Biochemist: The target is a DUF2004 domain-containing protein from Enterobacterales: MKFSYRITKYKKYDPFGNLCSSDDEWTSFFDIGQKVSKSEYEMVEKEYVDFVINACNLFSAVGLCIKELEVNVDFFKYKNNDVVRGGDLEEVIRSILREDVWCKLVSDSFEFHFGYDFYMYFIFDAKNDDLIHEIRTSLTVQSYKSPYE

The starting minibinder is: RRQNRQYLDSLIAYLGDNSTPSQYQLFSRRFGRRVAHSQGYFSREDPRYQAAFAEAQAEFEREYERRRAERRAAQ

Folding the sequences together gives this model.
Amino acid sequence: MKFSYRITKYKKYDPFGNLCSSDDEWTSFFDIGQKVSKSEYEMVEKEYVDFVINACNLFSAVGLCIKELEVNVDFFKYKNNDVVRGGDLEEVIRSILREDVWCKLVSDSFEFHFGYDFYMYFIFDAKNDDLIHEIRTSLTVQSYKSPYE
Amino acid sequence: RRQNRQYLDSLIAYLGDNSTPSQYQLFSRRFGRRVAHSQGYFSREDPRYQAAFAEAQAEFEREYERRRAERRAAQ
């Protein structure tokens, strides 16, 4: 069965069910020094990295394959279809969140898609979705269809 | 949308006046992709993606040049 979740740093919802952000809410790497300190920004990045790594551990995935890669910087160490793990995987996730690149991260049984504004999507195949509760996180986890499917 | 405008403002502030042509083009493409995605277009082969992307790049250029002109006039 396929399950789909949205993972974000946002905690509040408006009356229409949308995650709220005020004009003062930081949403990107480019807000460092204006709306968020570098230290706080990087701590939040780590929460996203940890979620992805914990999902890999839960599904016994050694690494994730980079798919649909778009590079927005002069140099990126990895190429489309590379499999990345451990510290390399962390580097790729941080690069996606900083909008240096855009890609999907894919395994046989699950994948991650990335939107802007720190919206991450987790799609997985399982007997049921109870596995989602085994990933400990302080991020908001909500059933939601990925717009990138 | 207002979120796209706030993002544009953040990019231009981060980029500054003395960007290289390479940095400028990369930031222009970032904004183009952002706007196309916000309209629900995700495939670069989709003509609607391409149109939204191109319009966003034009908006990026106009706003970037407007702010450069304002800073020069204030000197």
């Amino acid at each position: 069965m396929k399950f789909s979740y949205r993972i974000t740093k946002y905690k509040k919802y408006d009356p229409f069910g949308n995650l709220c952000s005020s004009d003062d809410e930081w949403t990107s790497f480019f807000d460092i020094g204006q709306k968020v300190s570098k230290s706080e920004y990087e701590m939040v990045e780590k929460e996203y990295v940890d979620f992805v790594i914990n999902a890999c551990n839960l599904f016994s995935a050694v690494g994730l394959c980079i798919k649909e890669l778009e590079v927005n910087v002069d140099f990126f160490k990895y190429k489309n279809n590379d499999v990345v793990r451990g510290g390399d995987l962390e580097e790729v996730i941080r690069s996606i969140l900083r909008e240096d690149v855009w890609c999907k991260l894919v395994s046989d049984s699950f994948e991650f898609h990335f939107g802007y504004d720190f919206y991450m999507y987790f799609i997985f195949d399982a007997k049921n979705d109870d596995l989602i509760h085994e990933i400990r996180t302080s991020l908001t986890v909500q059933s939601y269809k990925s717009p990138y499917e | 949308r207002r979120q796209n405008r706030q993002y544009l403002d953040s990019l231009i502030a981060y980029l500054g006046d003395n960007s290289t042509p390479s940095q400028y083009q990369l930031f222009s493409r970032r904004f183009g992709r952002r706007v196309a995605h916000s309209q629900g277009y995700f495939s670069r082969e989709d003509p609607r993606y391409q149109a939204a992307f191109a319009e966003a790049q034009a908006e990026f250029e106009r706003e970037y040049e407007r702010r450069r002109a304002e800073r020069r006039a204030a000197q």

Where do they meet?

Structural biologist: All structures and binding effects here are predictions and may be mistaken. The binder's first helix lays Y7, L11 and Y14 against target F30. Its second helix presents R30, R33 and R34 to the target's acidic D100, E70 and D117, respectively, and H37 to target W102, Y116 and Y148.

Biochemist: Is the binder substitution F42L bad news for binding?

Structural biologist: Neither good nor bad, as predicted. In the loop after the second helix, F42 rests on target P147 and Y148. Leucine makes no lasting contact and the pose shifts, so the ring's packing seems dispensable. The starting design remains the running best.

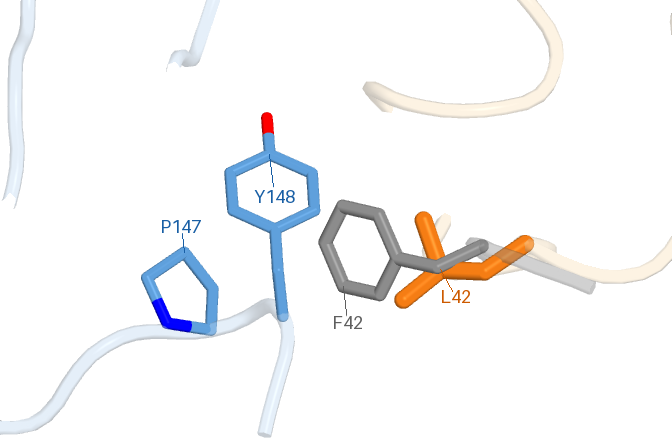
F42L beside target P147 and Y148, with the old side chain gray, the new one orange and target residues blue. Each close-up shows one of several predicted models, with close polar atoms joined by dashes; the text goes by what most predictions agree on, which may be fewer bonds.

Biochemist: State how R30K alters the interaction.

Structural biologist: The predicted interaction is diminished. R30 lies against target F30 and N72, hydrogen-bonds to the E99 backbone and pairs with D100. Lysine keeps the charge, yet the variant has no reliable placement, suggesting charge alone is insufficient.

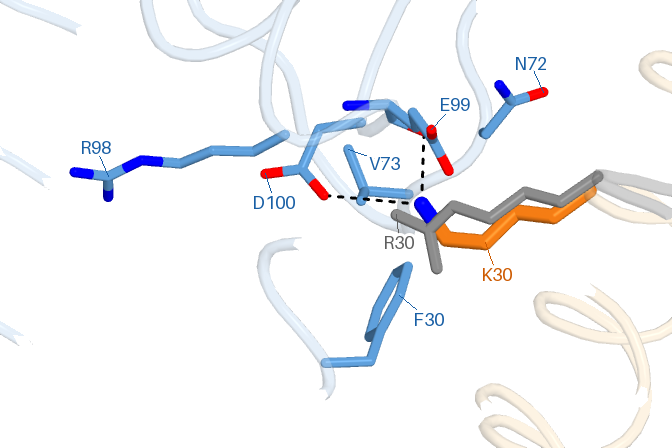
R30K near target F30, N72, E99 and D100.

Biochemist: Explain what Y14L, H37F and Y49K do together.

Structural biologist: They impair modelled binding. Y14 covers target F29 and F30, H37 sits among the target's aromatic rings, and Y49, in the third helix, grazes target E70. The variant docks uncertainly, and no single substitution can be blamed.

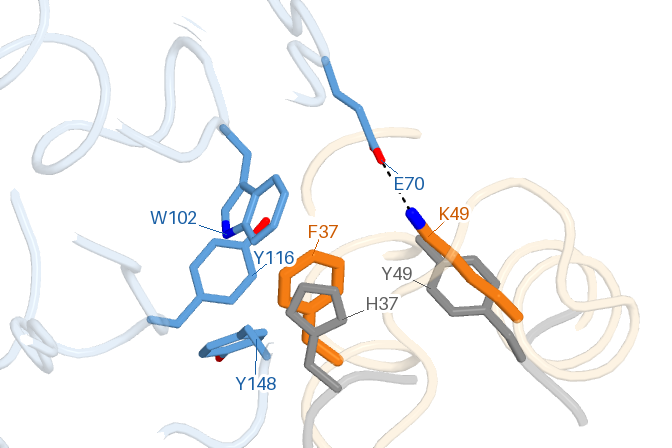
H37F and Y49K with target E70, W102, Y116 and Y148.

Biochemist: Is R34Y expected to increase affinity?

Structural biologist: No; little change is expected. Tyrosine still lies against target Y116 and replaces the D117 salt bridge with packing and a hydrogen bond. Binder Q3 also gains a bond to D117. The trade looks even, and R34 stays.

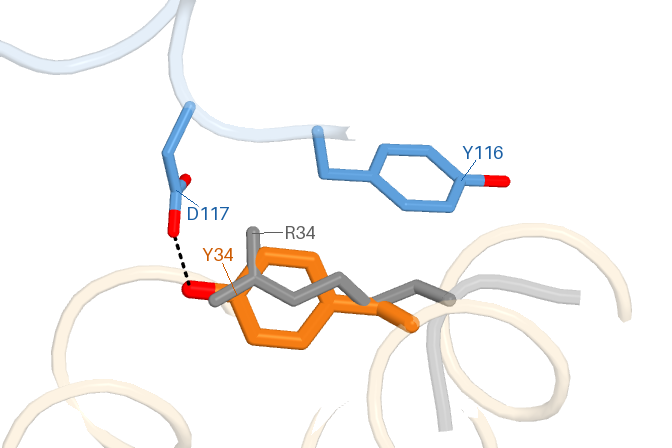
R34Y beside target Y116 and D117.

Biochemist: Is H37L, by itself, bad news?

Structural biologist: Yes, it's bad news for predicted binding, and the pose becomes uncertain. Leucine is hydrophobic but lacks histidine's flat, polar ring, which may fit better among target W102, Y116 and Y148.

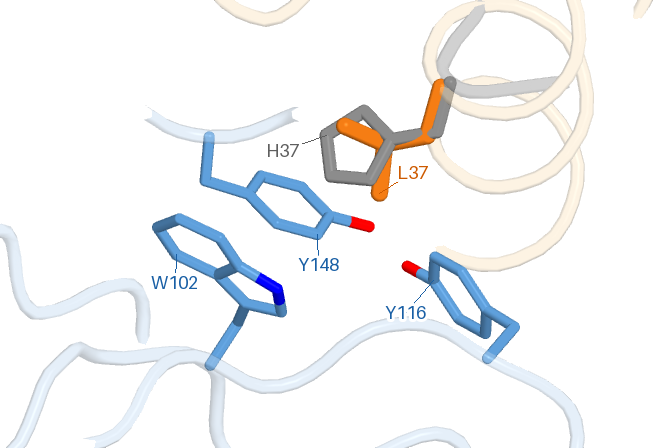
H37L, overlaid on the earlier pose, with target W102, Y116 and Y148.

Biochemist: How does Y7Q alter the interaction?

Structural biologist: It leaves the modelled interaction about as strong. Glutamine gives up packing on target F30 and E99 but still hydrogen-bonds to E99 and adds a bond to S28, perhaps compensating. Binder Q6 loses its bond to target D23. Y7 is retained.

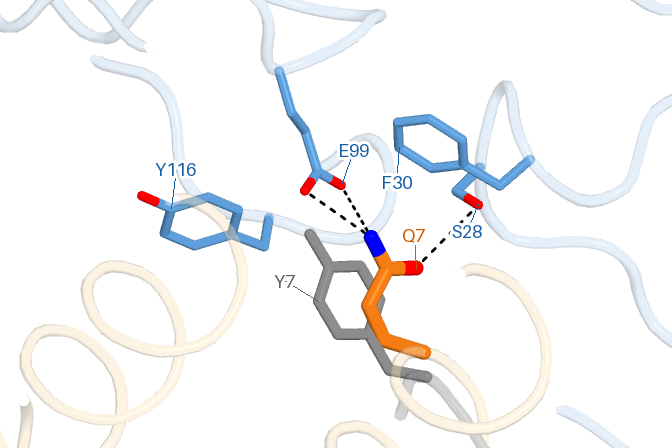
Y7Q near target S28, F30 and E99.

Biochemist: Explain what R44Y does to binding.

Structural biologist: It leaves predicted binding essentially unchanged. The loop arginine touches target E70; tyrosine finds no stable partner, while binder S10 gains contact with target F30. R44 appears to contribute little, and the running best stands.

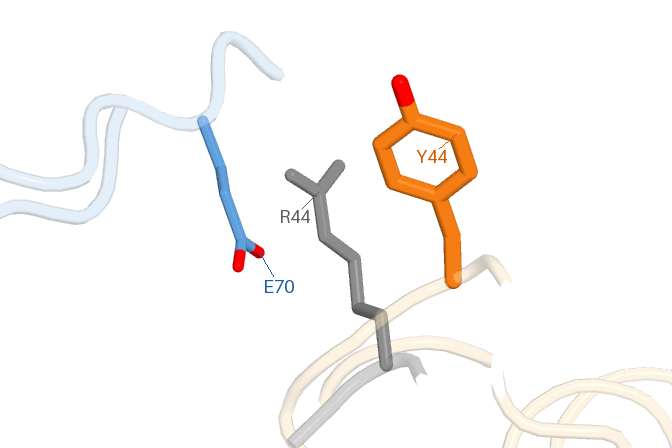
R44Y beside target E70.

Biochemist: Are L26F, R29L and H37W together expected to increase affinity?

Structural biologist: No; a decrease is expected. In the second helix, L26 meets target N72 and V73, R29 skims V71, and H37 occupies the aromatic patch. The variant has no dependable pose. The larger rings might crowd the interface, but their effects cannot be separated from R29L's.

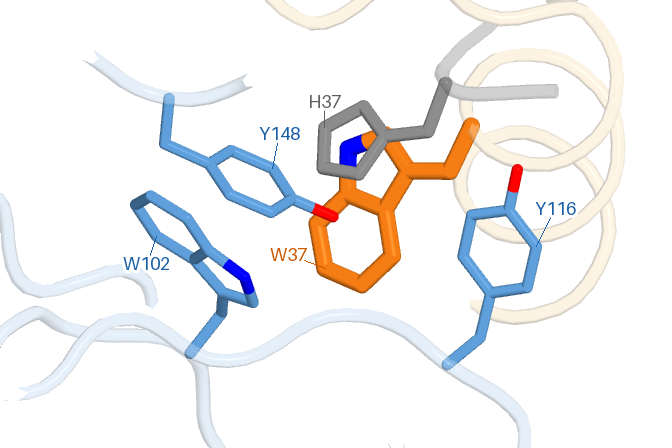
H37W among target W102, Y116 and Y148.

Biochemist: Is S19P bad news for binding?

Structural biologist: No, the prediction is good news, and this becomes the running best. Neither residue holds a contact with the target, though binder S10 now leans on target F30. Proline may stiffen the loop between the first two helices; the contacts alone hardly explain the gain.

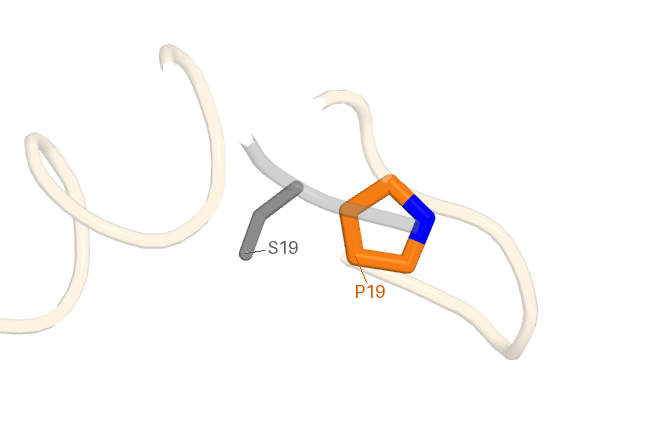
S19P, with no target residue close enough to draw.

Biochemist: State how F42M alters the interaction.

Structural biologist: The predicted interaction is greatly enhanced, so M42 is carried forward. Phenylalanine now touches only target Y148, whereas methionine also reaches W102. Its flexible, unbranched chain may fit where phenylalanine and leucine do not. Elsewhere, binder Q3 gains packing on target D117, and binder Q6 and Y7 on target W26. Binder S10, Y14 and S22 lose contacts with target F30, F29 and D74, respectively.

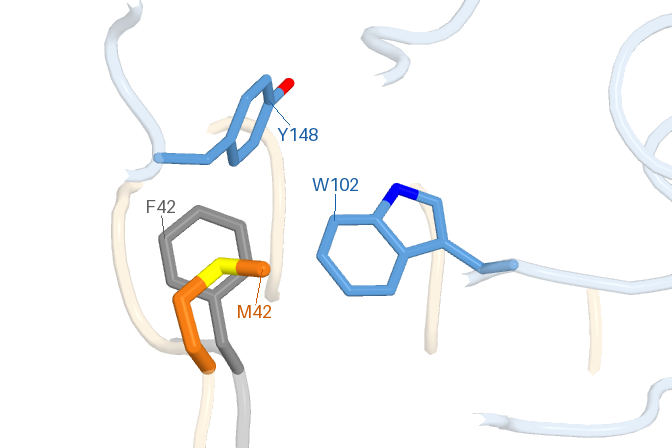
F42M beside target W102 and Y148.

Biochemist: Explain what R30I does to binding.

Structural biologist: It severely impairs modelled binding and leaves no trustworthy pose. Isoleucine cannot reproduce arginine's hydrogen bonds to the backbone of target R98 and E99, or its D100 salt bridge. In this background, those probably matter.

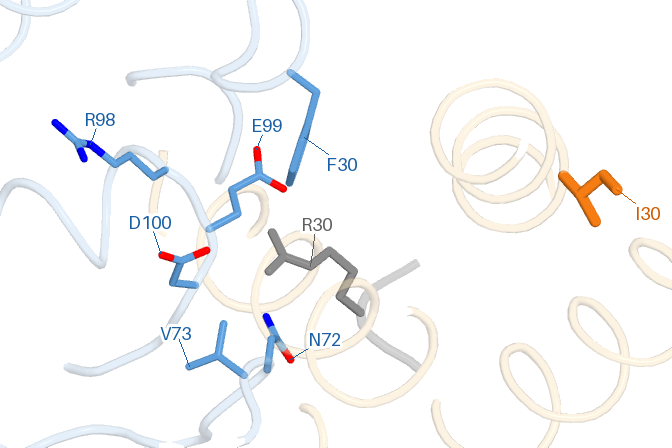
R30I, overlaid on the earlier pose, near target F30, R98, E99 and D100.

Biochemist: Is R30I combined with L26V and R44P expected to increase affinity?

Structural biologist: Yes, a large increase is expected, and all three enter the running best. V26 keeps leucine's contact with target V73. I30 packs against target F30 and N72 without arginine's polar bonds, and P44 rests on target E70 in place of a salt bridge. At the binder's N-terminus, R1 gains target Y119, and R2 gains T27 and the E25 backbone, while binder Q3 and Q6 shed contacts.

Biochemist: How does that square with R30I alone?

Structural biologist: Its effect depends on context. The smaller V26 might let the helix settle differently, or P44 might reshape the loop, but neither is tested separately.

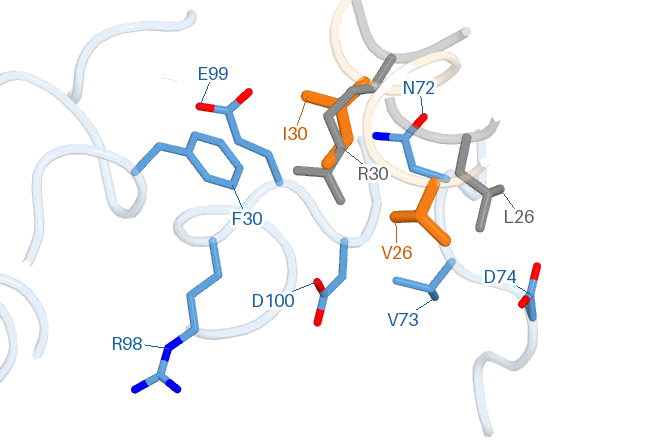
R30I and L26V near target F30, N72, V73 and D100.

Biochemist: Are S22Y, R34L and M42L together bad news?

Structural biologist: Yes, very bad news for predicted binding. They replace the binder's hydrogen-bond donor to target D74, its salt-bridge partner for D117, and the methionine spanning W102 and Y148. No convincing pose remains, and any of the three could be responsible.

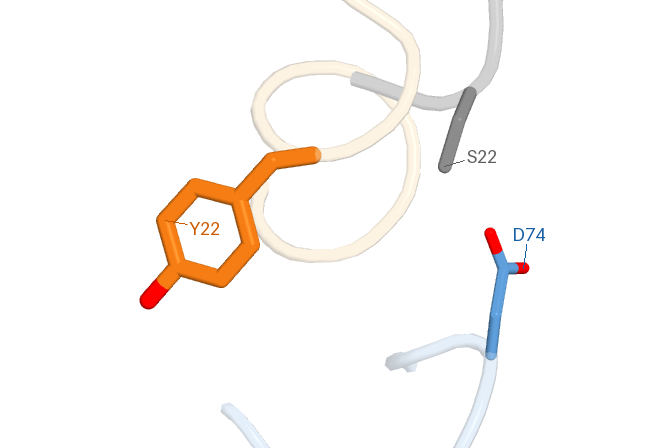
S22Y, overlaid on the earlier pose, beside target D74.

Biochemist: How does I30Y alter the interaction?

Structural biologist: The predicted interaction is sharply diminished, and placement becomes unreliable. Isoleucine fits against target F30 and N72. Arginine's length is accommodated earlier, so the trouble may be tyrosine's broad, rigid ring.

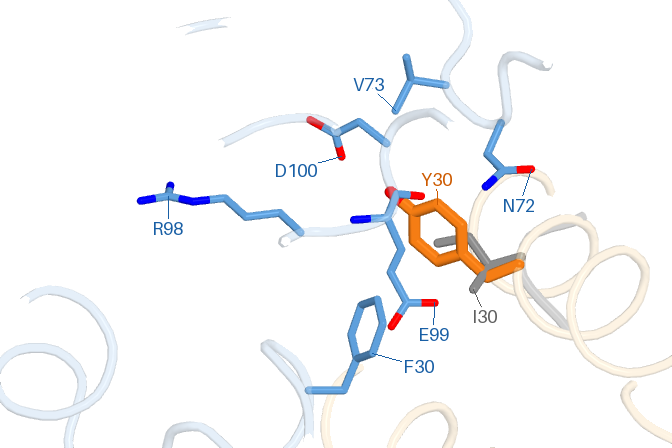
I30Y, overlaid on the earlier pose, near target F30 and N72.

Biochemist: Explain what R34K does to binding.

Structural biologist: It badly impairs computed binding, leaving the pose in doubt. Arginine lies on target Y116 while pairing with D117. Tyrosine manages both partners in an earlier background, so a flat group that donates hydrogen bonds may matter more than charge.

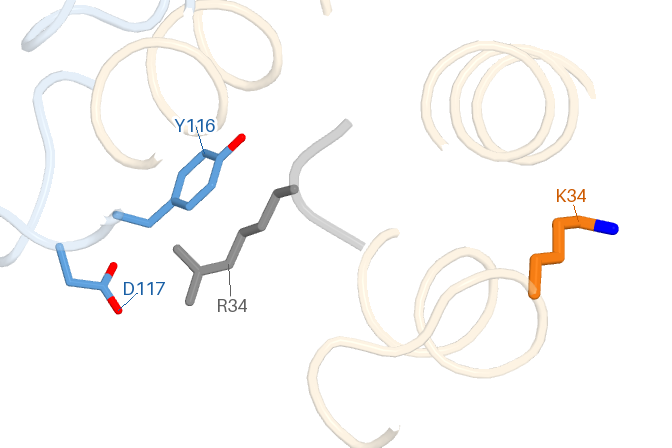
R34K, overlaid on the earlier pose, beside target Y116 and D117.

Biochemist: Are R2K, Y14A and H37L together expected to increase affinity?

Structural biologist: No; a large decrease is expected, with no credible docking. R2 engages target E25, T27 and D117, Y14 covers target F29 and F30, and H37 now hydrogen-bonds to target E70 and Y116. H37L is a suspect given its earlier result, but the others may contribute.

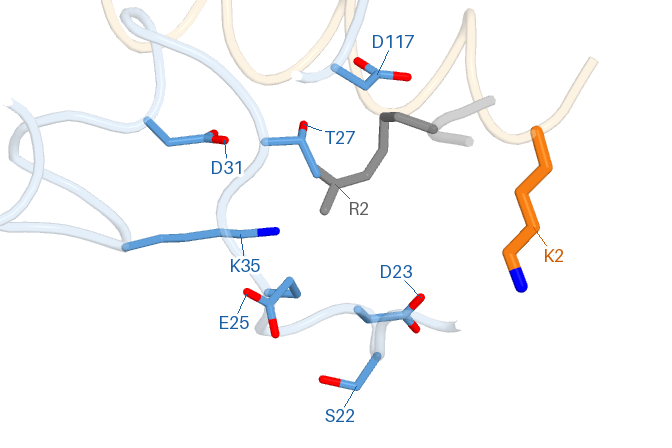
R2K, overlaid on the earlier pose, near target E25, T27, K35 and D117.

Biochemist: Is I30T bad news for binding?

Structural biologist: Yes, the prediction is far worse. Threonine still touches target F30 and N72, but binder R1 and R2 lose their packing on target Y119 and T27, and R2 its bond to the E25 backbone. A smaller, more polar side chain may seat the binder less snugly.

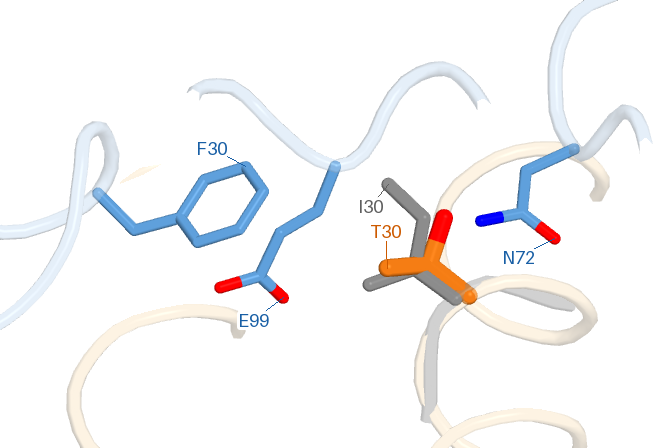
I30T near target F30, N72 and E99.

Biochemist: Which design is best overall?

Structural biologist: The one carrying S19P, L26V, R30I, F42M and R44P, predicted to bind far better than the start, with a confidently modelled interface: RRQNRQYLDSLIAYLGDNPTPSQYQVFSRIFGRRVAHSQGYMSPEDPRYQAAFAEAQAEFEREYERRRAERRAAQ

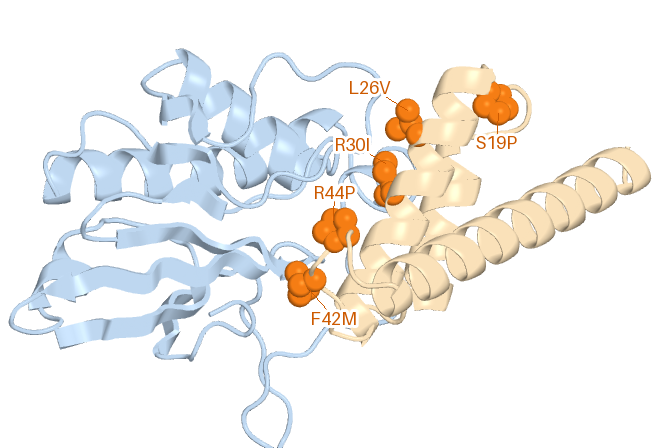
The final complex, with the target pale blue, the binder pale orange and side chains that differ from the start as orange spheres.

Biochemist: What does this target want from a binder?

Structural biologist: The predictions favor hydrophobic packing bordered by polar bonds. Binder Y7, L11, Y14, F27 and I30 surround target F30, though glutamine is tolerated at binder position 7. Isoleucine is favored at binder position 30 when accompanied by V26 and P44; without that pair, arginine does better.

Against the target's aromatic patch, the predictions favor a small polar ring, histidine, at binder position 37 and flexible methionine at 42. Binder position 34 suits a flat hydrogen-bond donor, arginine or possibly tyrosine, for target Y116 and D117. Binder R29 and R33 pair with target D74 and E70, though neither is tested alone, and proline helps in the loop at 19.

They argue against lysine for arginine at binder positions 30 and 34, tyrosine or threonine at 30, and leucine at 37. Keeping the charge or the hydrophobicity appears insufficient unless the shape fits too.